The target is the BRCT domain of the DNA-binding protein RAP1 from Saccharomyces cerevisiae.

Target sequence: VSGPPLSNMKFYLNRDADAHDSLNDIDQLARLIRANGGEVLDSKPRESKENVFIVSPYNHTNLPTVTPTYIKACCQSNSLLNMENYLV

Starting antibody Fv, with heavy (HC) and light (LC) chains each numbered sequentially: VH: EVQLVQSGAEVKKPGESLKISCKGSGYTFTYPQIGWVRQMPGKGLEWMGYIFIGLGLTRYSEKFKVQVTISADKSISTAYLQWSSLKASDTAMYYCAREFSLDENGKPEAVWGQGTLVTVSS VL: DIVMTQTPLSLSVTPGQPASISCRSSQSFLDDYYIKVLHWYLQKPGQSPQLLIYEASNRFSGVPDRFSGSGSGTDFTLKISRVEAEDVGVYYCMQTLRSPYTFGQGTKVEIK

All structures and changes in binding described here are computed predictions, and none has been checked by measurement.

The first candidate changes LC tyrosine 33 to phenylalanine, in CDR-L1, and comes out behind the starting design in the prediction. The tyrosine rests against target Ala19 and Tyr58, whereas the phenylalanine meets Pro57 and Tyr58 in a shifted pose. LC Lys36 and Val37 also lose touch with target Tyr58. The hydroxyl may help seat this loop, and the start remains the working design.

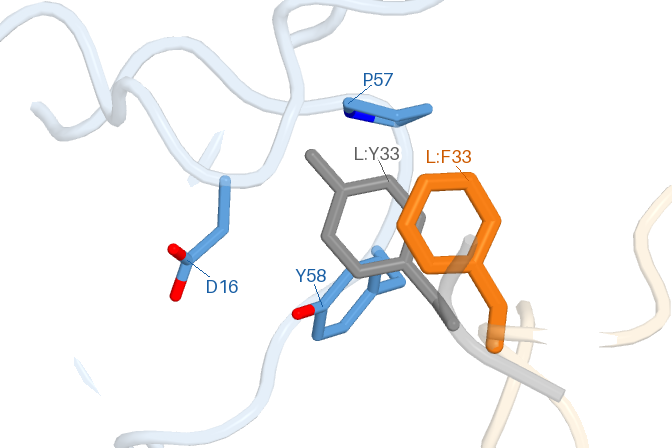
LC tyrosine 33 (gray) to phenylalanine (orange), with target Asp16, Pro57 and Tyr58 in blue and the old binder laid onto the new pose. Here and below, any dashes link polar atoms that lie close in one sampled model; only those that persist from model to model count as bonds in the text.

Changing LC serine 99 to alanine, in CDR-L3, scores above the working design and is carried forward. The serine only grazes target Leu87 and Val88, and the alanine only Val88. Elsewhere, HC Arg59 gains contact with target Leu87, including a hydrogen bond to its backbone, and LC Tyr101 bonds to target Asn59. Removing a hydroxyl beside nonpolar side chains plausibly lets these binder residues settle.

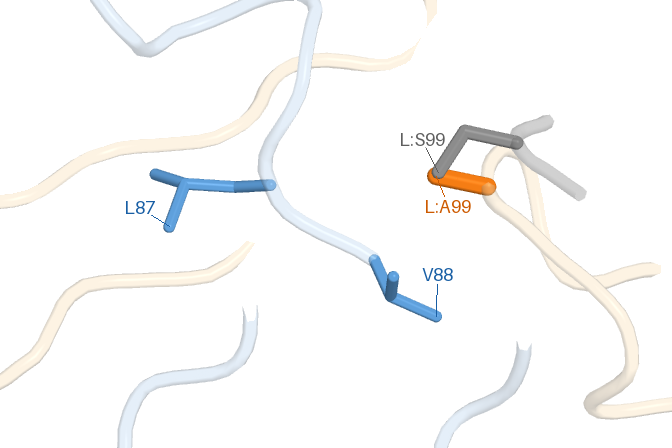
LC serine 99 to alanine, with target Leu87 and Val88.

With LC aspartate 31 changed to histidine, in CDR-L1, the candidate comes out ahead in the prediction and becomes the working design. Neither residue holds a steady target contact in this comparison. The HC Phe100 backbone gains a hydrogen bond to target Asn62, while LC Tyr33 leaves target Ala19. One possible explanation is electrostatic: the loop lies near target Asp16 and Asp18, which would repel an aspartate.

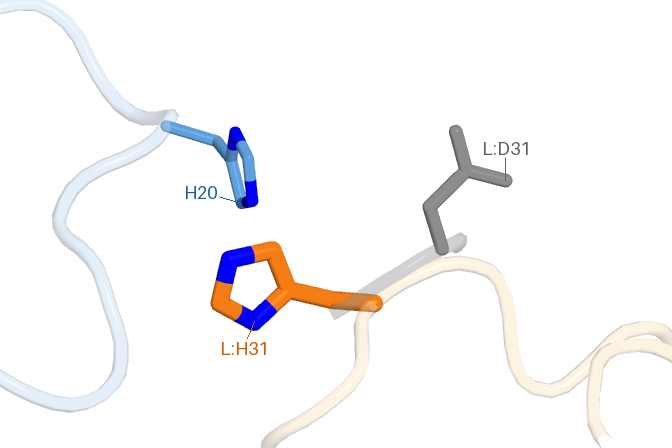
LC aspartate 31 to histidine, with target His20 and the old binder overlaid on the new pose.

At the same position, LC histidine 31 to proline scores level with the working design, so histidine stays. Proline makes no lasting target contact either, and a backbone hydrogen bond to target Asn62 passes from HC Phe100 to HC Leu102. That such a different residue does equally well suggests that the earlier gain comes from removing aspartate.

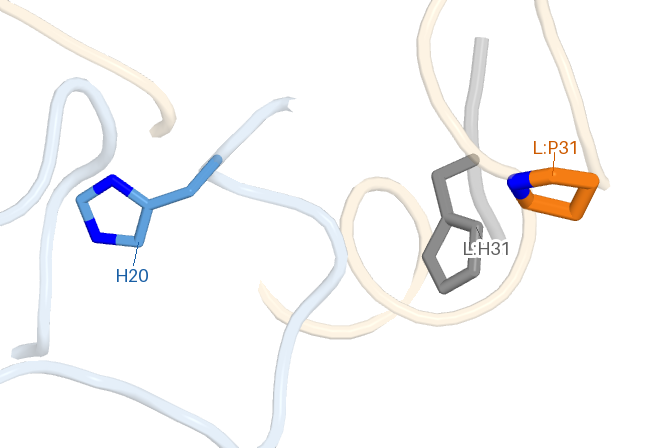
LC histidine 31 to proline, with target His20.

In CDR-H2, HC leucine 55 to glutamine scores below the working design and is dropped. Leucine lies against target Lys49 and Glu50. Glutamine hydrogen-bonds to target Ser48 and the Lys49 backbone and touches Pro64, but the pose moves and HC Tyr31 loses its hold on target Ser48. New hydrogen bonds must repay the cost of stripping water from polar groups, and here they apparently do not offset what is lost.

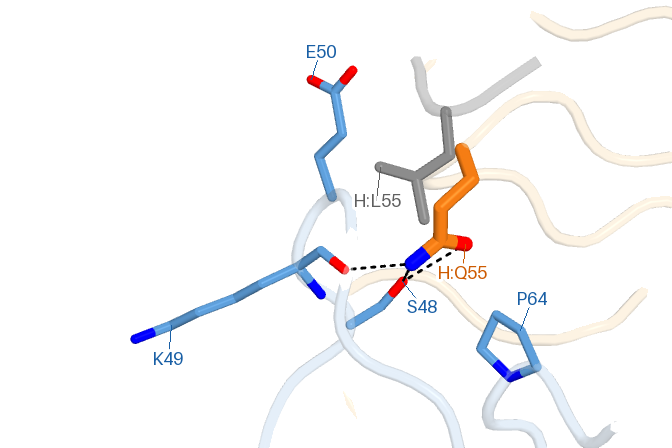
HC leucine 55 to glutamine, with target Ser48, Lys49, Glu50 and Pro64.

The edit of HC arginine 59 to asparagine, also in CDR-H2, comes out behind in the prediction, and arginine is retained. Arginine hydrogen-bonds to the backbone of target Glu84 and Leu87 and lies along Asn85 and Leu87. Asparagine merely brushes target Leu87 and Val88, and LC Tyr101 loses its bond to the Val88 backbone. Although asparagine can donate hydrogen bonds, it is probably too short to reach the same partners.

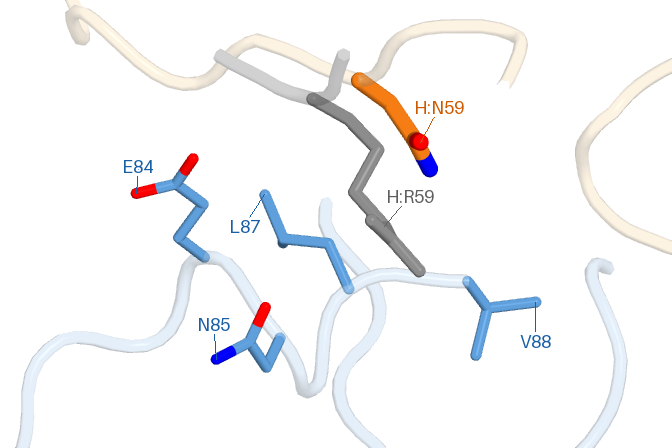
HC arginine 59 to asparagine, with target Glu84, Asn85, Leu87 and Val88.

A candidate changing LC leucine 97 to valine, in CDR-L3, ties with the working design and is not adopted. Both side chains sit against target Tyr58, and both residues form a backbone-to-backbone hydrogen bond with target Asn59. That bond uses no side-chain atoms, and the smaller nonpolar group seems sufficient for the ring.

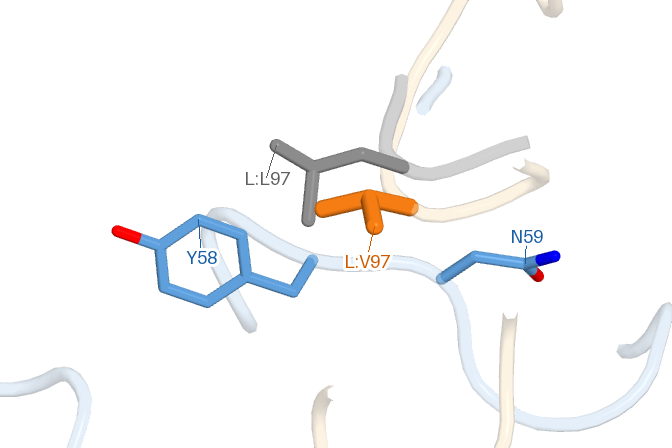
LC leucine 97 to valine, with target Tyr58 and Asn59.

Changing HC phenylalanine 52 to tryptophan, in CDR-H2, scores slightly above the working design, and the edit is kept. Either ring nestles against target Ser48, Asn62, Leu63 and Pro64, while the HC Phe100 backbone loses its bond to target Asn62. The larger indole may cover the same patch a little more fully, though the contacts alone do not establish this.

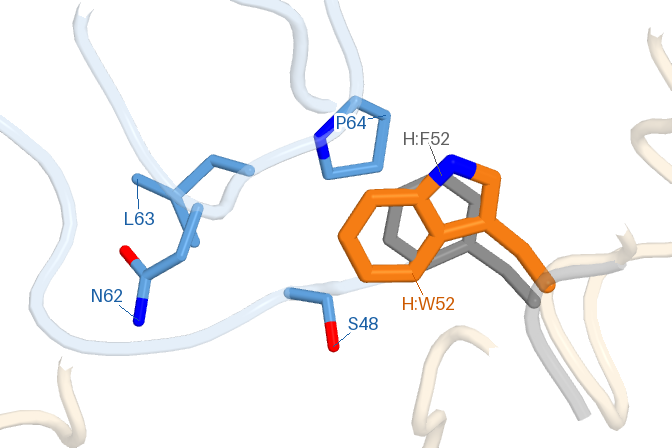
HC phenylalanine 52 to tryptophan, with target Ser48, Asn62, Leu63 and Pro64.

The prediction is essentially unchanged for LC tyrosine 34 to glycine, in CDR-L1, so tyrosine remains. Its ring touches target Tyr58 and His60, whereas glycine has no stable contact. However, LC Leu30 now reaches target Asp18 and Tyr58, and LC Ile35 reaches target His60. The loop appears able to compensate with neighbouring side chains.

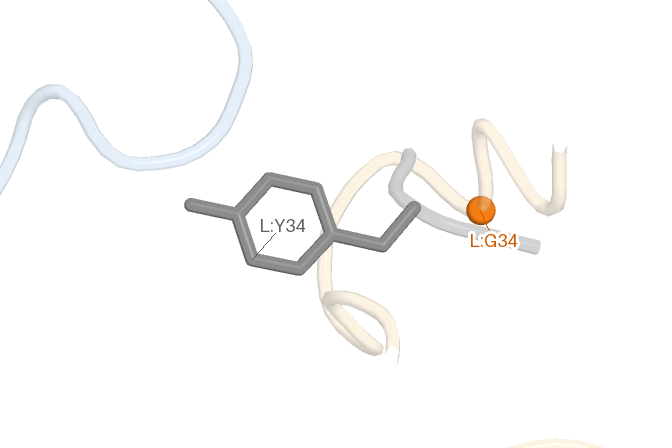
LC tyrosine 34 to glycine, with the old binder overlaid on the new pose and no target residue near enough to draw.

In CDR-L3, LC arginine 98 to glutamine comes out behind in the prediction and is set aside. Both residues only skim target Pro57, Tyr58 and Val88. HC Arg59 loses contact with target Asn85, but other contacts form, so the structure offers no clear explanation. The positive charge may be useful at a distance, given the target's acidic residues.

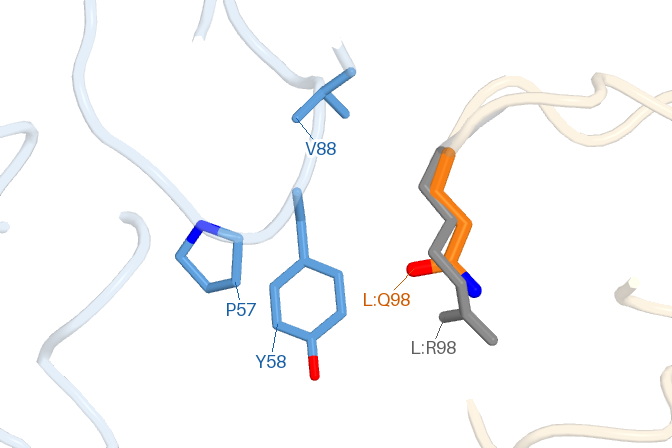
LC arginine 98 to glutamine, with target Pro57, Tyr58 and Val88.

The candidate with HC phenylalanine 29 changed to aspartate, in CDR-H1, scores about even with the working design, which stands. Phenylalanine leans on target Glu47 and Leu63, while aspartate scarcely reaches Glu47. Hydrogen bonds appear from HC Thr30 to target Glu47 and from HC Arg59 to target Asn85, and these may make up for the missing ring.

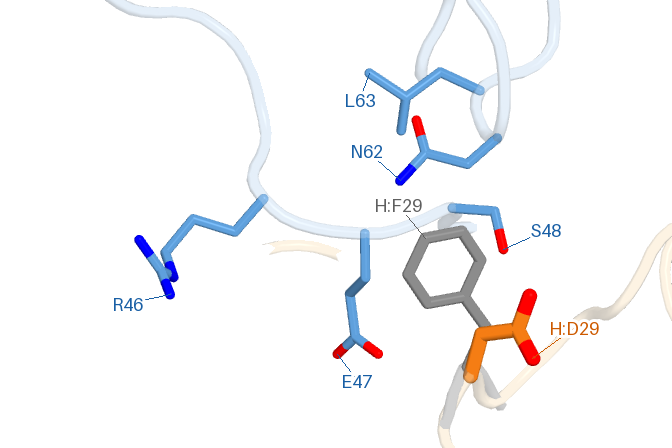
HC phenylalanine 29 to aspartate, with target Arg46, Glu47, Ser48, Asn62 and Leu63.

Back in CDR-L1, LC histidine 31 to leucine comes out neither ahead nor behind, and histidine is kept. In the current working design the histidine touches target His20, whereas leucine meets target Asp18 and Tyr58. Histidine, proline and leucine thus fare alike despite different contacts, which supports the inference that avoiding aspartate matters more than any particular fit.

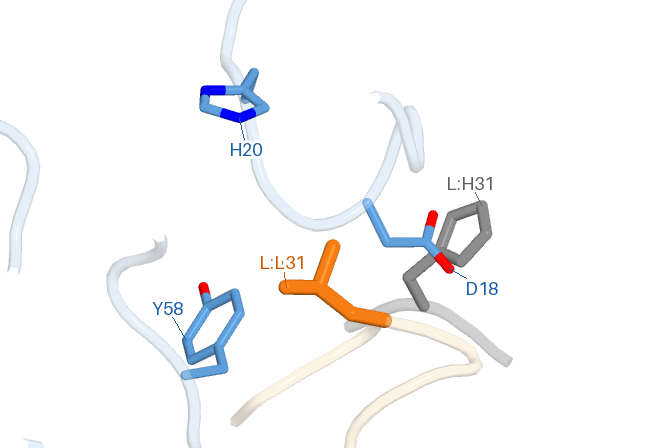
LC histidine 31 to leucine, with target Asp18, His20 and Tyr58.

Changing HC arginine 59 to isoleucine scores far below the working design and is discarded. Isoleucine touches target Glu84 and Leu87, but its side chain cannot reproduce arginine's hydrogen bond to the Leu87 backbone. The binder shifts, separating HC Phe29 from target Glu47 and HC Tyr31 from target Ser48. Together with the asparagine result, this suggests that the position needs both length and a hydrogen-bond donor, and perhaps the charge too.

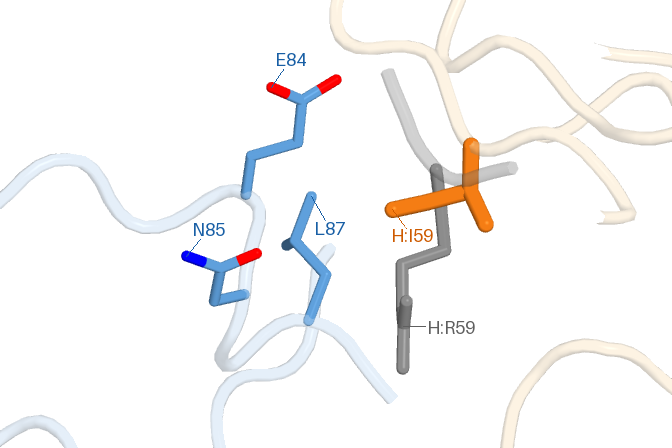
HC arginine 59 to isoleucine, with target Glu84, Asn85 and Leu87.

The prediction puts HC tryptophan 52 to tyrosine behind the working design, so tryptophan stays. Tyrosine keeps contact with target Leu63 and Pro64 and hydrogen-bonds to the backbone of Asn62 and Leu63, but gives up the close fit against Ser48 and Asn62. HC Leu57 also parts from target Phe53. Since phenylalanine is only slightly behind tryptophan, the hydroxyl is a likelier problem than ring size, perhaps because satisfying it repositions the ring.

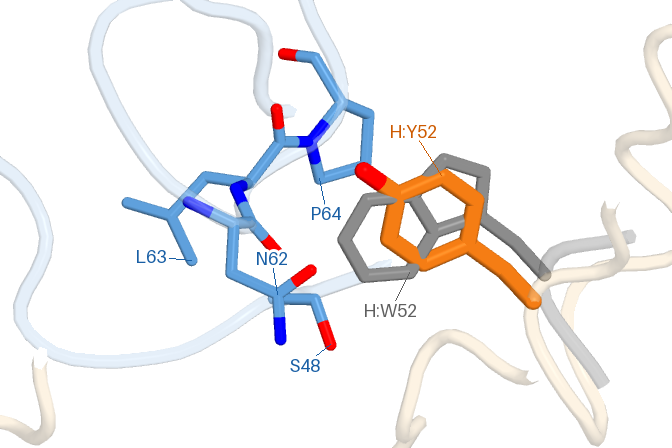
HC tryptophan 52 to tyrosine, with target Ser48, Asn62, Leu63 and Pro64.

With HC tyrosine 50 changed to isoleucine, in CDR-H2, the candidate comes out far behind in the prediction and is not kept. Tyrosine hydrogen-bonds to the backbone of target Val88, while isoleucine makes no steady target contact. HC Arg59 also leaves target Asn85, and HC Tyr31 loses its backbone bond to target Ser48. The tyrosine probably anchors this end of the target, its rigid ring holding a hydroxyl beyond isoleucine's reach.

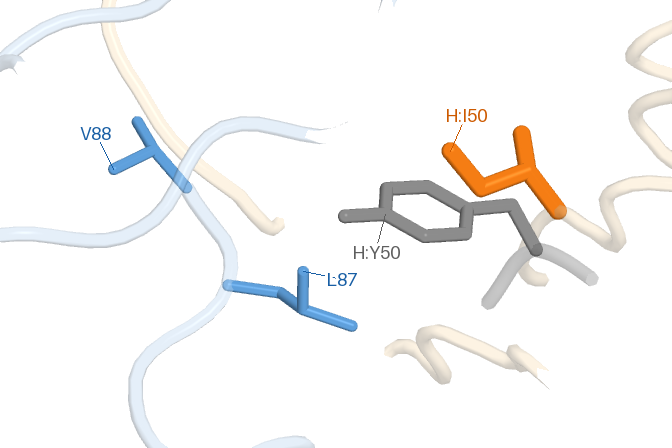
HC tyrosine 50 to isoleucine, with target Leu87 and Val88.

The best design overall combines LC serine 99 to alanine, LC aspartate 31 to histidine and HC phenylalanine 52 to tryptophan. It scores far above the start, and its interface is predicted with confidence.

Final sequence: VH: EVQLVQSGAEVKKPGESLKISCKGSGYTFTYPQIGWVRQMPGKGLEWMGYIWIGLGLTRYSEKFKVQVTISADKSISTAYLQWSSLKASDTAMYYCAREFSLDENGKPEAVWGQGTLVTVSS VL: DIVMTQTPLSLSVTPGQPASISCRSSQSFLHDYYIKVLHWYLQKPGQSPQLLIYEASNRFSGVPDRFSGSGSGTDFTLKISRVEAEDVGVYYCMQTLRAPYTFGQGTKVEIK

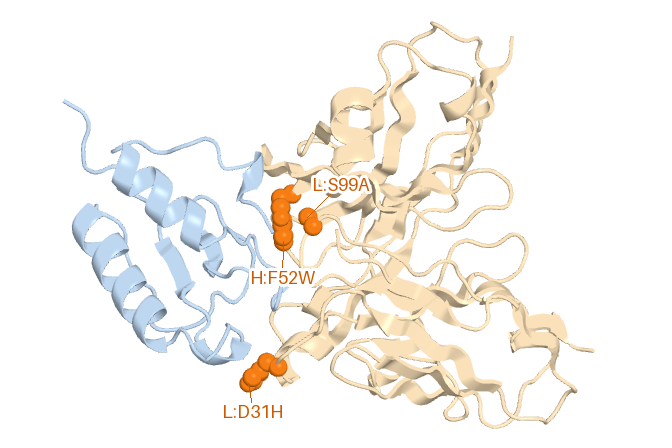
The whole final complex, with the target pale blue, the binder pale orange and the side chains that differ from the start as orange spheres.

Against this target, the predictions favor an interface carried largely by CDR-H2. They prefer long hydrogen-bond donors, HC Tyr50 and HC Arg59, for the backbone of target Val88 and Leu87, and isoleucine at either position brings the largest losses. HC position 52 does best with a broad aromatic ring lacking a hydroxyl, laid over target Ser48, Asn62, Leu63 and Pro64, and HC position 55 prefers leucine to glutamine. At both, trading a snug nonpolar fit for extra hydrogen bonds is disfavored.

On the light chain, the predictions favor tyrosine over phenylalanine at LC 33, arginine over glutamine at LC 98, alanine over serine at LC 99, and avoiding aspartate at LC 31, near the target's acidic loop. LC 34, LC 97 and HC 29 tolerate the substitutions tried, and so appear to leave more room for variation.